The target was a phage tail assembly protein from Clostridium, or possibly one domain of it: MDEKTVNTTNTEATREVTNDLLIKFNKPYVFEGQSYTEIDLSSIENISTKDLVAVDKLFYQTGNIAPSSEMSLAYACIVASKAAGKPLEFFNQLPAKEGIKVKTAVVSFLYN

The starting binder was a 112-residue nanobody: EVQLVESGGGLVQAGGSLRLSCVASGINFGGFYIAWYRQPPGNERDWVATIGSSYIGYADSVKGRFTVSRDNAKNTLYLQMNSLEPEDTATYYCWDFFSNIWGQGTLVTVSS

Predicted starting complex, target first:
């Protein structure tokens, strides 16, 4: 009898891999009429030092002052905006817990 | 191809007004941060103004005299410059945060 307890071995990456750069939301998030259950930050891997200089420019232009700007929530949201191709408001309007997930992913990526 | 093209520069008397435009092609400004910078002769580029979807900021030296705005349908950024002073003489550039691309610049000369 063929049981359908699928011991799923897909290709060489069958284990469910936690993608630290794919942020899954606890509840659907509506932004500008679109519903989102996640946001993919994986393009952060392609951000150059020159891009981070641009992030620094915007950080200060929007009135932020920080001795460790790269650890701040505001900085992380700007990086995420660059990585995901979404307006900064997408990240600034997230529920707080989801915004903290974004910050954690960005800071972890930049420092690990 | 992404291009930013500034226009509207010229010679103007102190106290006068001038309106600059920056037209983008190959990108859409919507929801993203776009800025004006200026480079006085023999000096570095200085930040002038930034506009996002819900944010507008100005350098202290231009507050109350300059107004930044944009028309997303025309993919155009504007800088209305009033009460111009000789110290406003510079090449004015637009900068798009997302693409990290600069325009070619437009020269503004304010005569006393």
């Amino acid at each position: 009898m063929d049981e359908k307890t699928v011991n799923t071995t897909n290709t060489e990456a069958t284990r469910e891999v936690t993608n630290d750069l794919l942020i899954k939301f606890n509840k659907p998030y509506v932004f500008e009429g679109q519903s989102y259950t996640e946001i993919d930050l994986s393009s952060i891997e392609n951000i150059s030092t020159k891009d981070l200089v641009a992030v620094d420019k915007l950080f200060y232009q929007t009135g932020n002052i920080a001795p460790s700007s790269e650890m701040s929530l505001a900085y992380a949201c700007i990086v995420a905006s660059k990585a995901a191709g979404k307006p900064l408001e997408f990240f600034n309007q997230l529920p707080a817990k989801e915004g903290i997930k974004v910050k954690t992913a960005v800071v972890s990526f930049l420092y690990n | 191809e992404v291009q930013l093209v500034e226009s509207g520069g010229g010679l103007v008397q102190a106290g006068g007004s001038l309106r600059l435009s920056c037209v983008a092609s190959g990108i859409n400004f919507g929801g993203f941060y776009i800025a004006w910078y200026r480079q006085p002769p023999g000096n570095e580029r200085d930040w002038v103004a930034t506009i996002g979807s819900s944010y507008i900021g100005y350098a202290d030296s231009v507050k109350g005299r300059f107004t930044v705005s944009r028309d997303n349908a025309k993919n155009t950024l504007y800088l209305q410059m009033n009460s111009l002073e000789p110290e406003d003489t510079a090449t004015y550039y637009c900068w798009d945060f997302f693409s990290n691309i600069w325009g070619q610049g437009t020269l503004v000369t304010v005569s006393s």

The site was largely helical. It offered a hydrophobic patch of target Ala54, Val55, Leu58 and Ile78, polar groups on Gln61, Lys82 and Glu89, and a loop around Lys86. The nanobody engaged it with all three binding loops (CDR1, CDR2 and CDR3) and with framework residues Tyr37 and Trp47. Numbering is sequential along each chain and follows no antibody scheme.

All structures and binding outcomes here were computed, and none was measured. Each variant was built on and compared with the template, meaning the best design at that point.

## Variant 1: Phe32 to Ala

Binder Phe32, in CDR1, lay against target Gly85 and Lys86. The takeaway for Phe32 to Ala was that predicted binding improved, and this variant became the template.

Ala32 made no lasting contact with the target. Binder Phe97 gained a backbone hydrogen bond to target Lys82 and binder Phe98 reached target Lys86, while binder Tyr33 left target Thr62. Removing the ring may have let CDR3 settle more closely.

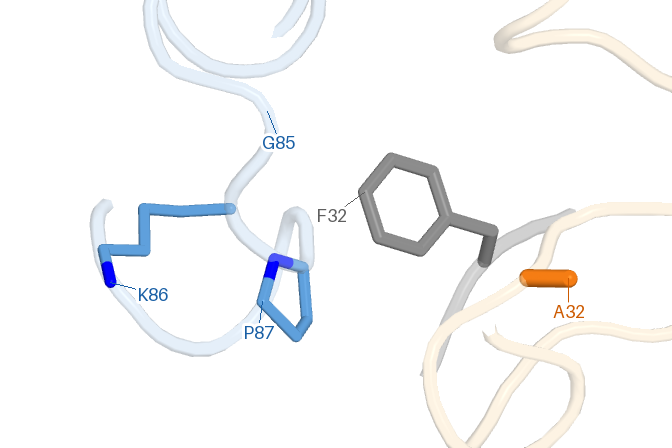
Phe32 to Ala, with the old side chain in gray, the new one in orange, and target Gly85, Lys86 and Pro87 in blue. Here and below, any dashes link polar atoms that lie close in one sampled model; some don't hold up in repeat predictions, and the text doesn't count them.

## Variant 2: Tyr33 to Phe

Binder Tyr33, in CDR1, rested on target Leu58, Leu88 and Glu89 and hydrogen-bonded to Glu89. In the computational screen, Tyr33 to Phe was predicted to weaken binding greatly, and the template was kept.

No reliable bound structure emerged. Since Phe lacks only the hydroxyl, the bond to the target's glutamate was probably important.

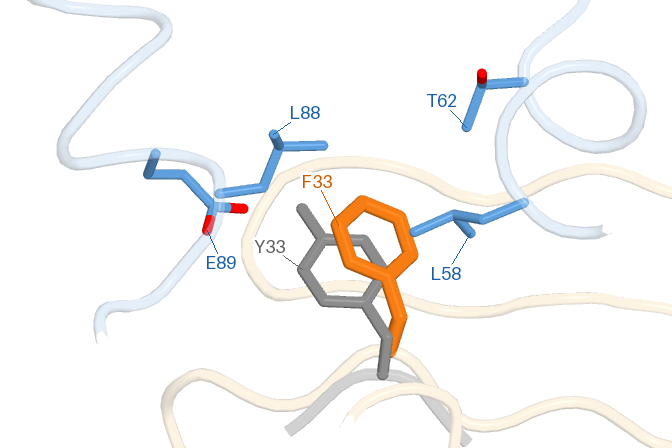
Tyr33 to Phe, with target Leu58, Thr62, Leu88 and Glu89.

## Variant 3: Tyr33 to Ile

Tyr33 to Ile put a branched aliphatic group in place of the binder ring that spanned target Leu58, Leu88 and Glu89. The result was likely a poorer binder than the template and was set aside.

Ile33 reached only target Leu58. Binder Ser53 also lost its hydrogen bond to target Glu89, and binder Thr50 its packing against target Gln61. Ile seemed too short and nonpolar to replace Tyr.

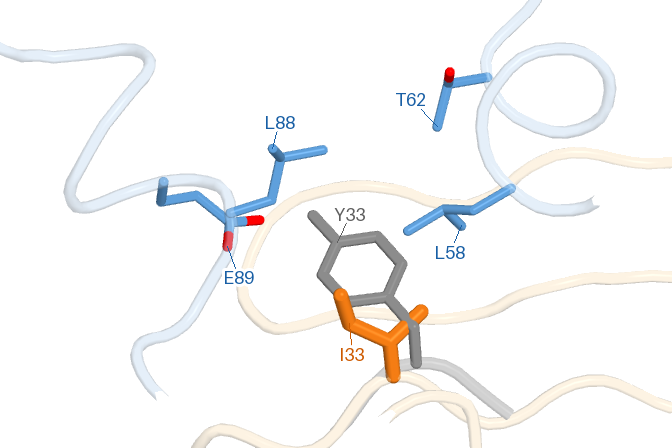
Tyr33 to Ile, beside target Leu58, Thr62, Leu88 and Glu89.

## Variant 4: Phe97 to Ala

Binder Phe97, in CDR3, nestled among target Ala54, Val55, Leu58, Ile78 and Lys82, with its backbone hydrogen-bonded to Lys82. For the Phe97 to Ala variant, predicted affinity fell far below that of the template, which stayed in place.

Ala97 retained only target Leu58. Other contacts shifted: binder Phe98 traded target Gly85 for Leu58, and binder Ser54 lost its backbone bond to target Glu89. The rearrangement apparently could not make up for a poorly covered hydrophobic patch.

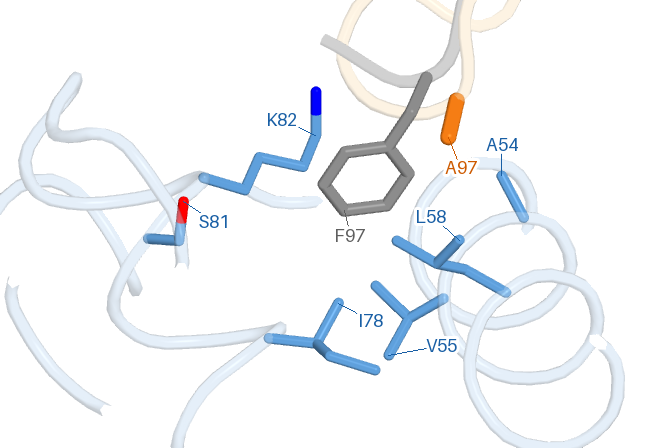
Phe97 to Ala, among target Ala54, Val55, Leu58, Ile78, Ser81 and Lys82.

## Variant 5: Thr50 to Ile

Binder Thr50, in CDR2, both hydrogen-bonded to and packed against target Gln61. Introducing Thr50 to Ile gave no real shift in predicted binding, and the mutation was not carried forward.

Ile50 kept the packing without the hydrogen bond. Both residues are beta-branched, which suggested that shape mattered more here than the hydroxyl.

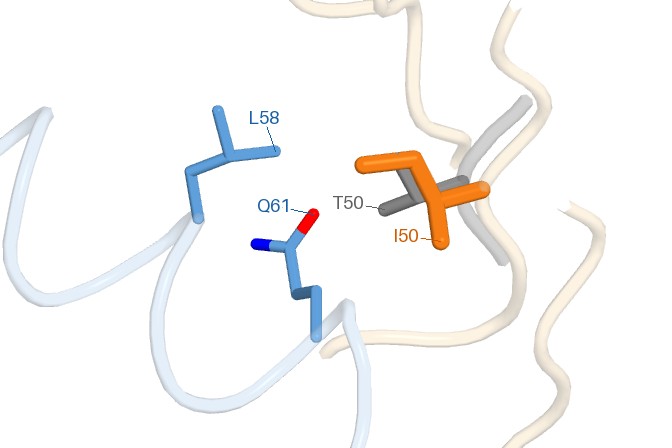
Thr50 to Ile, with target Leu58 and Gln61.

## Variant 6: Ala35 to Asn

Binder Ala35, in CDR1, only grazed target Gln61. The takeaway for Ala35 to Asn was that modelled binding deteriorated severely, so the template stood.

The variant could not be placed on the target with confidence. A larger, polar side chain may have crowded the binder residues around target Gln61, though there were no dependable contacts to confirm this.

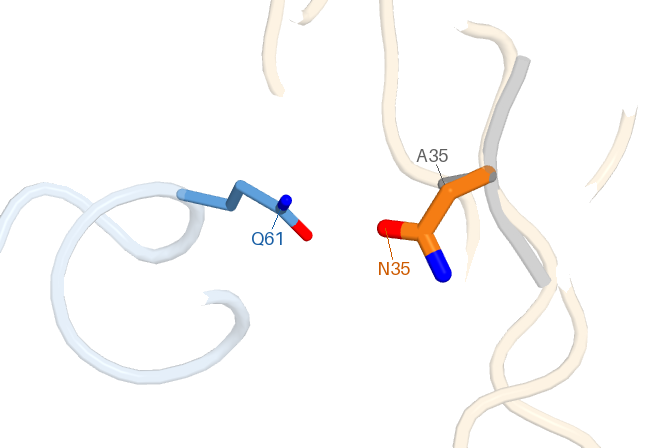
Ala35 to Asn, near target Gln61.

## Variant 7: Tyr33 to Val

Tyr33 to Val shortened the binder side chain that touched target Leu58 and Leu88 and bonded to Glu89. The screen predicted weaker binding, and the mutation was dropped.

Like Ile, Val33 met only target Leu58. The missing reach to target Leu88 and Glu89 probably accounted for the loss.

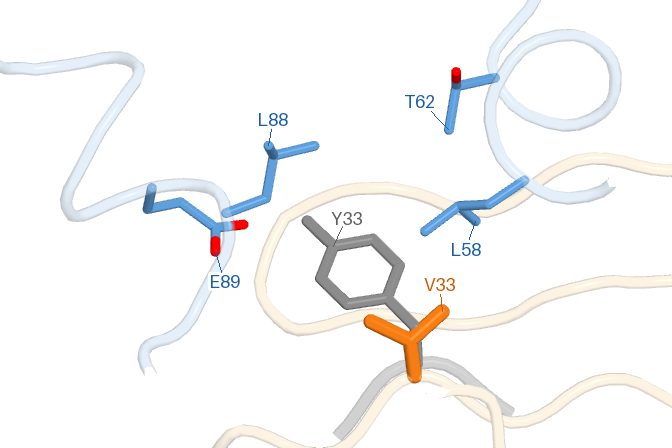
Tyr33 to Val, with target Leu58, Thr62, Leu88 and Glu89.

## Variant 8: Thr50 to Tyr

Thr50 to Tyr placed a large ring where the binder's compact threonine had met target Gln61. This was likely a much poorer binder than the template and was not kept.

The prediction settled on no convincing complex. Given that Ile was tolerated, excess bulk was a likelier cause than the loss of threonine's hydrogen bond.

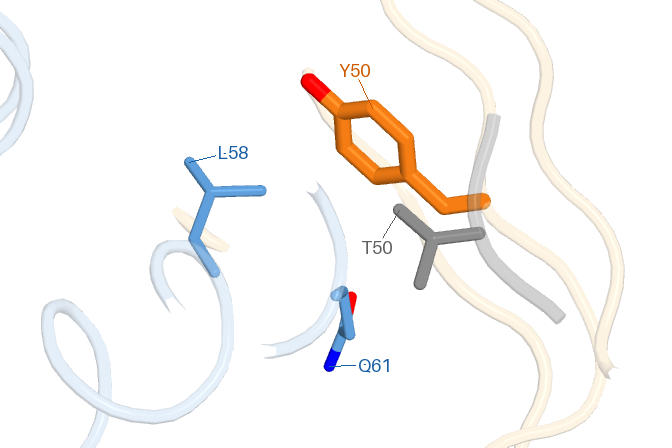
Thr50 to Tyr, beside target Leu58 and Gln61.

## Variant 9: Phe97 to Tyr

Phe97 to Tyr added a hydroxyl to the binder ring seated among target Ala54, Val55, Leu58, Ile78 and Lys82. For this variant, computed affinity fell steeply, and the template was retained.

The bound arrangement was too uncertain to interpret. Plausibly, the hydrophobic patch offered the hydroxyl neither room nor a good partner to repay its loss of water.

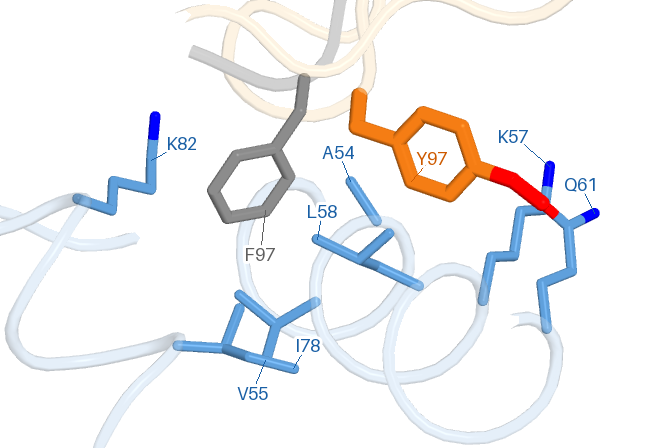
Phe97 to Tyr, among target residues including Ala54, Val55, Leu58, Ile78 and Lys82.

## Variant 10: Gly31 to Ile

Binder Gly31, in CDR1, made only glancing contact with target Pro87. Introducing Gly31 to Ile left expected binding about level, and the template kept its glycine.

Ile31 packed against target Pro87, but binder Phe98 lost contact with target Lys86. The gain and the loss may have cancelled out.

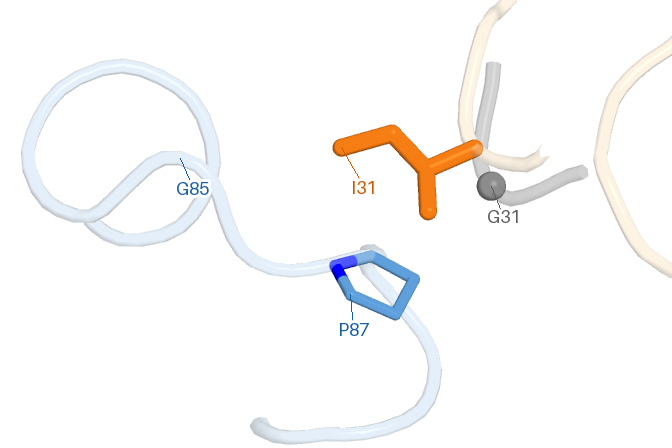
Gly31 to Ile, with target Gly85 and Pro87.

## Variant 11: Phe98 to Tyr

Binder Phe98, in CDR3, lay along target Lys82, Gly85 and Lys86, with a backbone hydrogen bond to Lys82. The takeaway for Phe98 to Tyr was that computed binding improved. This variant, which also carried Ala32, became the template.

Tyr98 kept the packing and backbone bond at target Lys82. In place of packing against target Gly85 and Lys86, it packed against and hydrogen-bonded to Ser81, and bonded to the backbone of Lys86 and Leu88. The hydroxyl probably helped because polar partners were already within its reach.

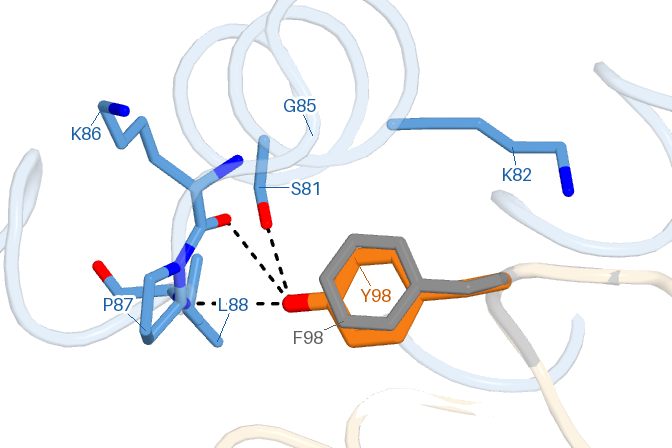
Phe98 to Tyr, with target Ser81, Lys82, Gly85, Lys86, Pro87 and Leu88.

## Variant 12: Tyr33 to Phe alongside Tyr98

In the new template, binder Tyr33 still touched target Leu58, Leu88 and Glu89 and hydrogen-bonded to Glu89. In the screen, Tyr33 to Phe was again predicted to weaken binding greatly, and it was discarded.

This time the contacts could be read: Phe33 lay against target Leu58, Thr62 and Leu88 but had lost Glu89. Ring packing alone appeared insufficient.

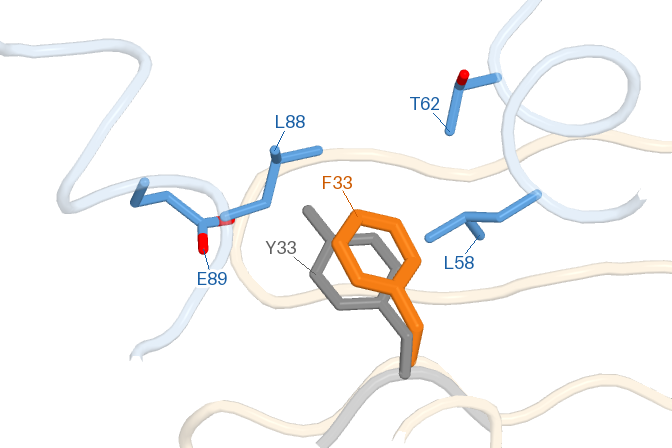
Tyr33 to Phe, beside target Leu58, Thr62, Leu88 and Glu89.

## Variant 13: Tyr55 to Trp

Binder Tyr55, in CDR2, leaned on target Gln61 and Thr62 and hydrogen-bonded to the Gln61 backbone. Tyr55 to Trp likely made a poorer binder than the template and was not adopted.

Trp55 preserved the packing but not the hydrogen bond, presumably because its ring nitrogen could not take up the hydroxyl's position.

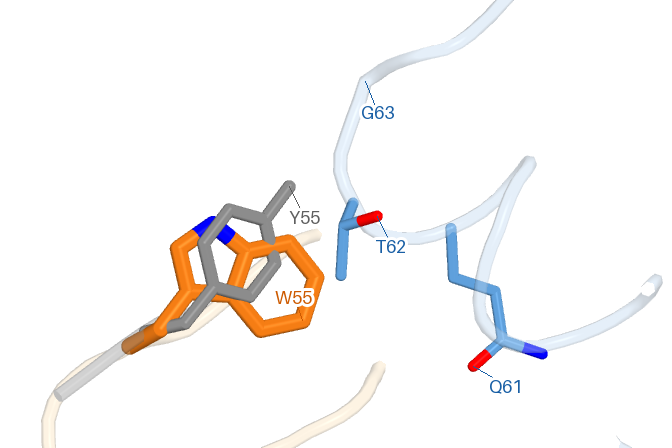
Tyr55 to Trp, with target Gln61, Thr62 and Gly63.

## Variant 14: Ala32 to Thr

Binder Ala32 had no persistent contact with the target. For the Ala32 to Thr variant, predicted affinity fell relative to the template, so Ala stayed.

Thr32 found no partner either, while binder Tyr33 and Ser54 stopped packing against target Glu89. Taken with the earlier removal of Phe, this suggested that bulk here disturbed neighbouring contacts.

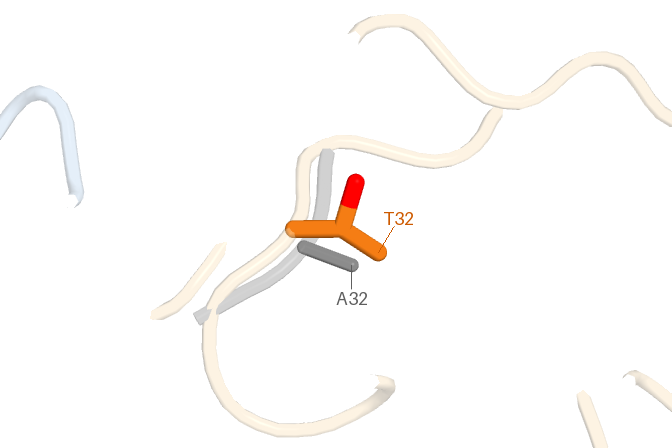
Ala32 to Thr, with no target residue near enough to be drawn.

## Variant 15: Tyr33 to Met

Tyr33 to Met exchanged the binder ring contacting target Leu58, Leu88 and Glu89 for a flexible chain. Introducing it brought a decline in modelled binding, and the template was unchanged.

Met33 reached both target leucines but not Glu89, again pointing to the hydroxyl's bond. The contacts did not explain why Met, Ile and Val cost less than Phe.

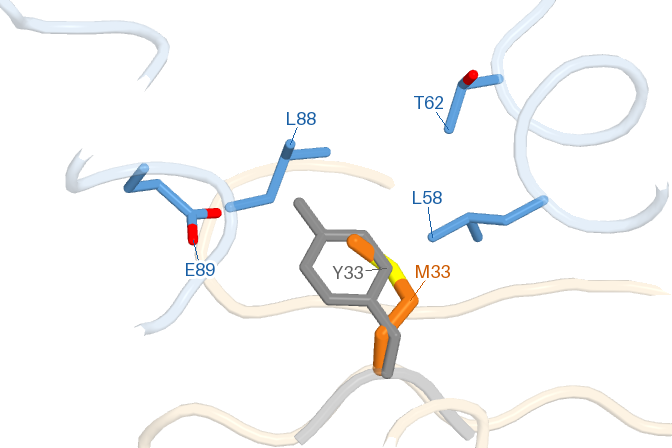
Tyr33 to Met, with target Leu58, Thr62, Leu88 and Glu89.

## Variant 16: Phe97 to Trp

Phe97 to Trp enlarged the binder ring held by target Ala54, Val55, Leu58, Ile78 and Lys82. The takeaway was that predicted binding deteriorated sharply, and Phe was retained.

Trp97 stayed on the patch, touched target Ser81 and hydrogen-bonded to the Ala54 backbone, but lost Val55 and the backbone bond to Lys82. Binder Tyr98 lost its hold on target Ser81 and its bond to the Lys86 backbone. The larger ring seemed to fit at its neighbour's expense.

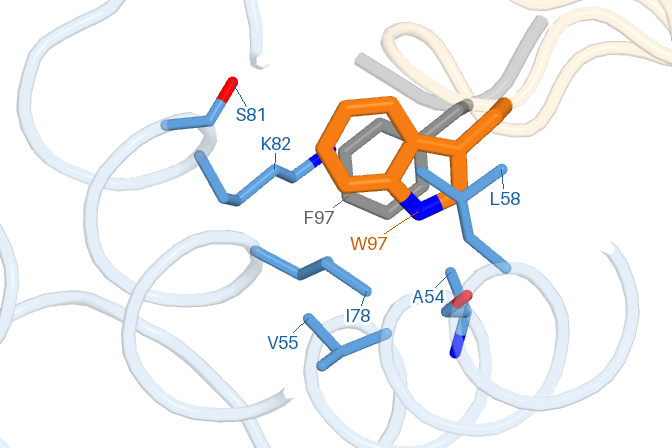
Phe97 to Trp, among target Ala54, Val55, Leu58, Ile78, Ser81 and Lys82.

## Variant 17: Thr50 to Gly

Thr50 to Gly removed a binder side chain that hydrogen-bonded to target Gln61. The screen predicted much weaker binding, and the mutation was left out.

Gly50 made no stable target contact, and binder Tyr33 lost target Leu88 and Glu89, hydrogen bond included. A medium-sized side chain at position 50 may have helped to hold Tyr33 in place.

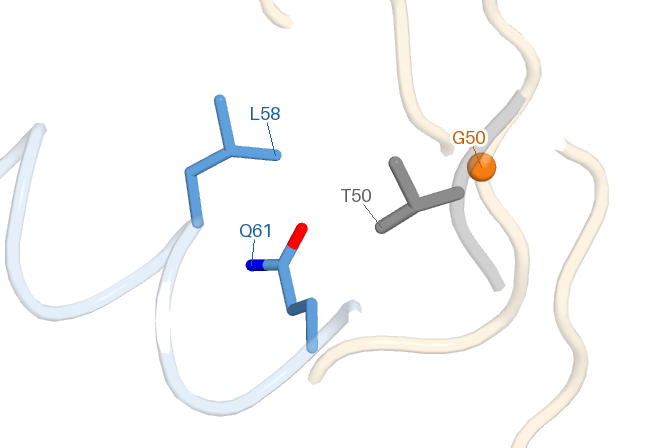
Thr50 to Gly, with target Leu58 and Gln61.

## Variant 18: Phe97 to Asp

Phe97 to Asp put a short, charged group where the binder ring had met target Ala54, Val55, Leu58, Ile78 and Lys82. It was likely a far poorer binder than the template and was rejected.

No trustworthy placement was obtained. Asp probably both gave up the ring's packing and brought a charge onto a nonpolar surface.

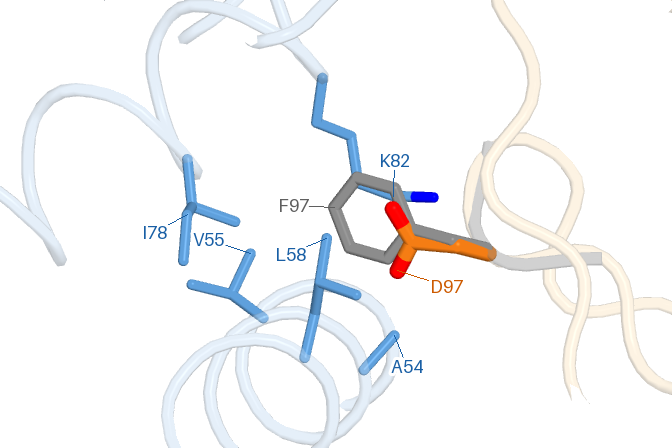
Phe97 to Asp, laid onto the template's pose, with target Ala54, Val55, Leu58, Ile78 and Lys82.

## The final design and what the target wants

The best design was variant 11, carrying Phe32 to Ala and Phe98 to Tyr. It was predicted to bind far better than the starting nanobody, with a confidently modelled interface.

Its sequence was: EVQLVESGGGLVQAGGSLRLSCVASGINFGGAYIAWYRQPPGNERDWVATIGSSYIGYADSVKGRFTVSRDNAKNTLYLQMNSLEPEDTATYYCWDFYSNIWGQGTLVTVSS

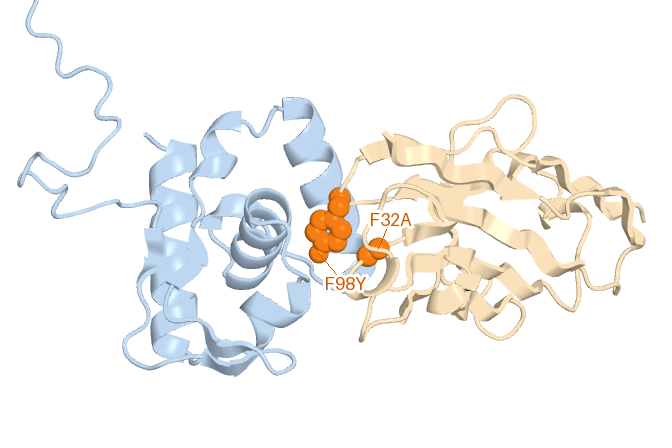
The whole final complex, with the target in pale blue, the binder in pale orange and the side chains of binder Ala32 and Tyr98 as orange spheres.

The predictions favored a closely fitted hydrophobic centre with hydrogen-bonding tyrosines around it. At binder position 97 they favored Phe against target Ala54, Val55, Leu58 and Ile78, and smaller, larger, hydroxyl-bearing and charged replacements all did much worse. Tyr was preferred at binder position 33 for target Glu89 and the nearby leucines, at 98 for target Ser81 and the Lys86 and Leu88 backbone, and at 55 for the target Gln61 backbone. The opposite results of Phe to Tyr at 97 and 98 suggested that a hydroxyl paid off only where it had room and partners.

In the binder's supporting positions, the predictions favored Ala at 32 and 35 over the larger residues tried, and a medium, beta-branched Thr or Ile at 50 over Gly or Tyr. Position 31 tolerated Ile without benefit. Binder Tyr37, Trp47, Ser53, Ser54 and Trp95 also contacted the target but were never varied, so their preferences remained unknown. Overall, the predictions argued against altering the Phe97 ring, removing the tyrosine hydroxyls at 33, 55 and 98, or crowding the small residues beside them.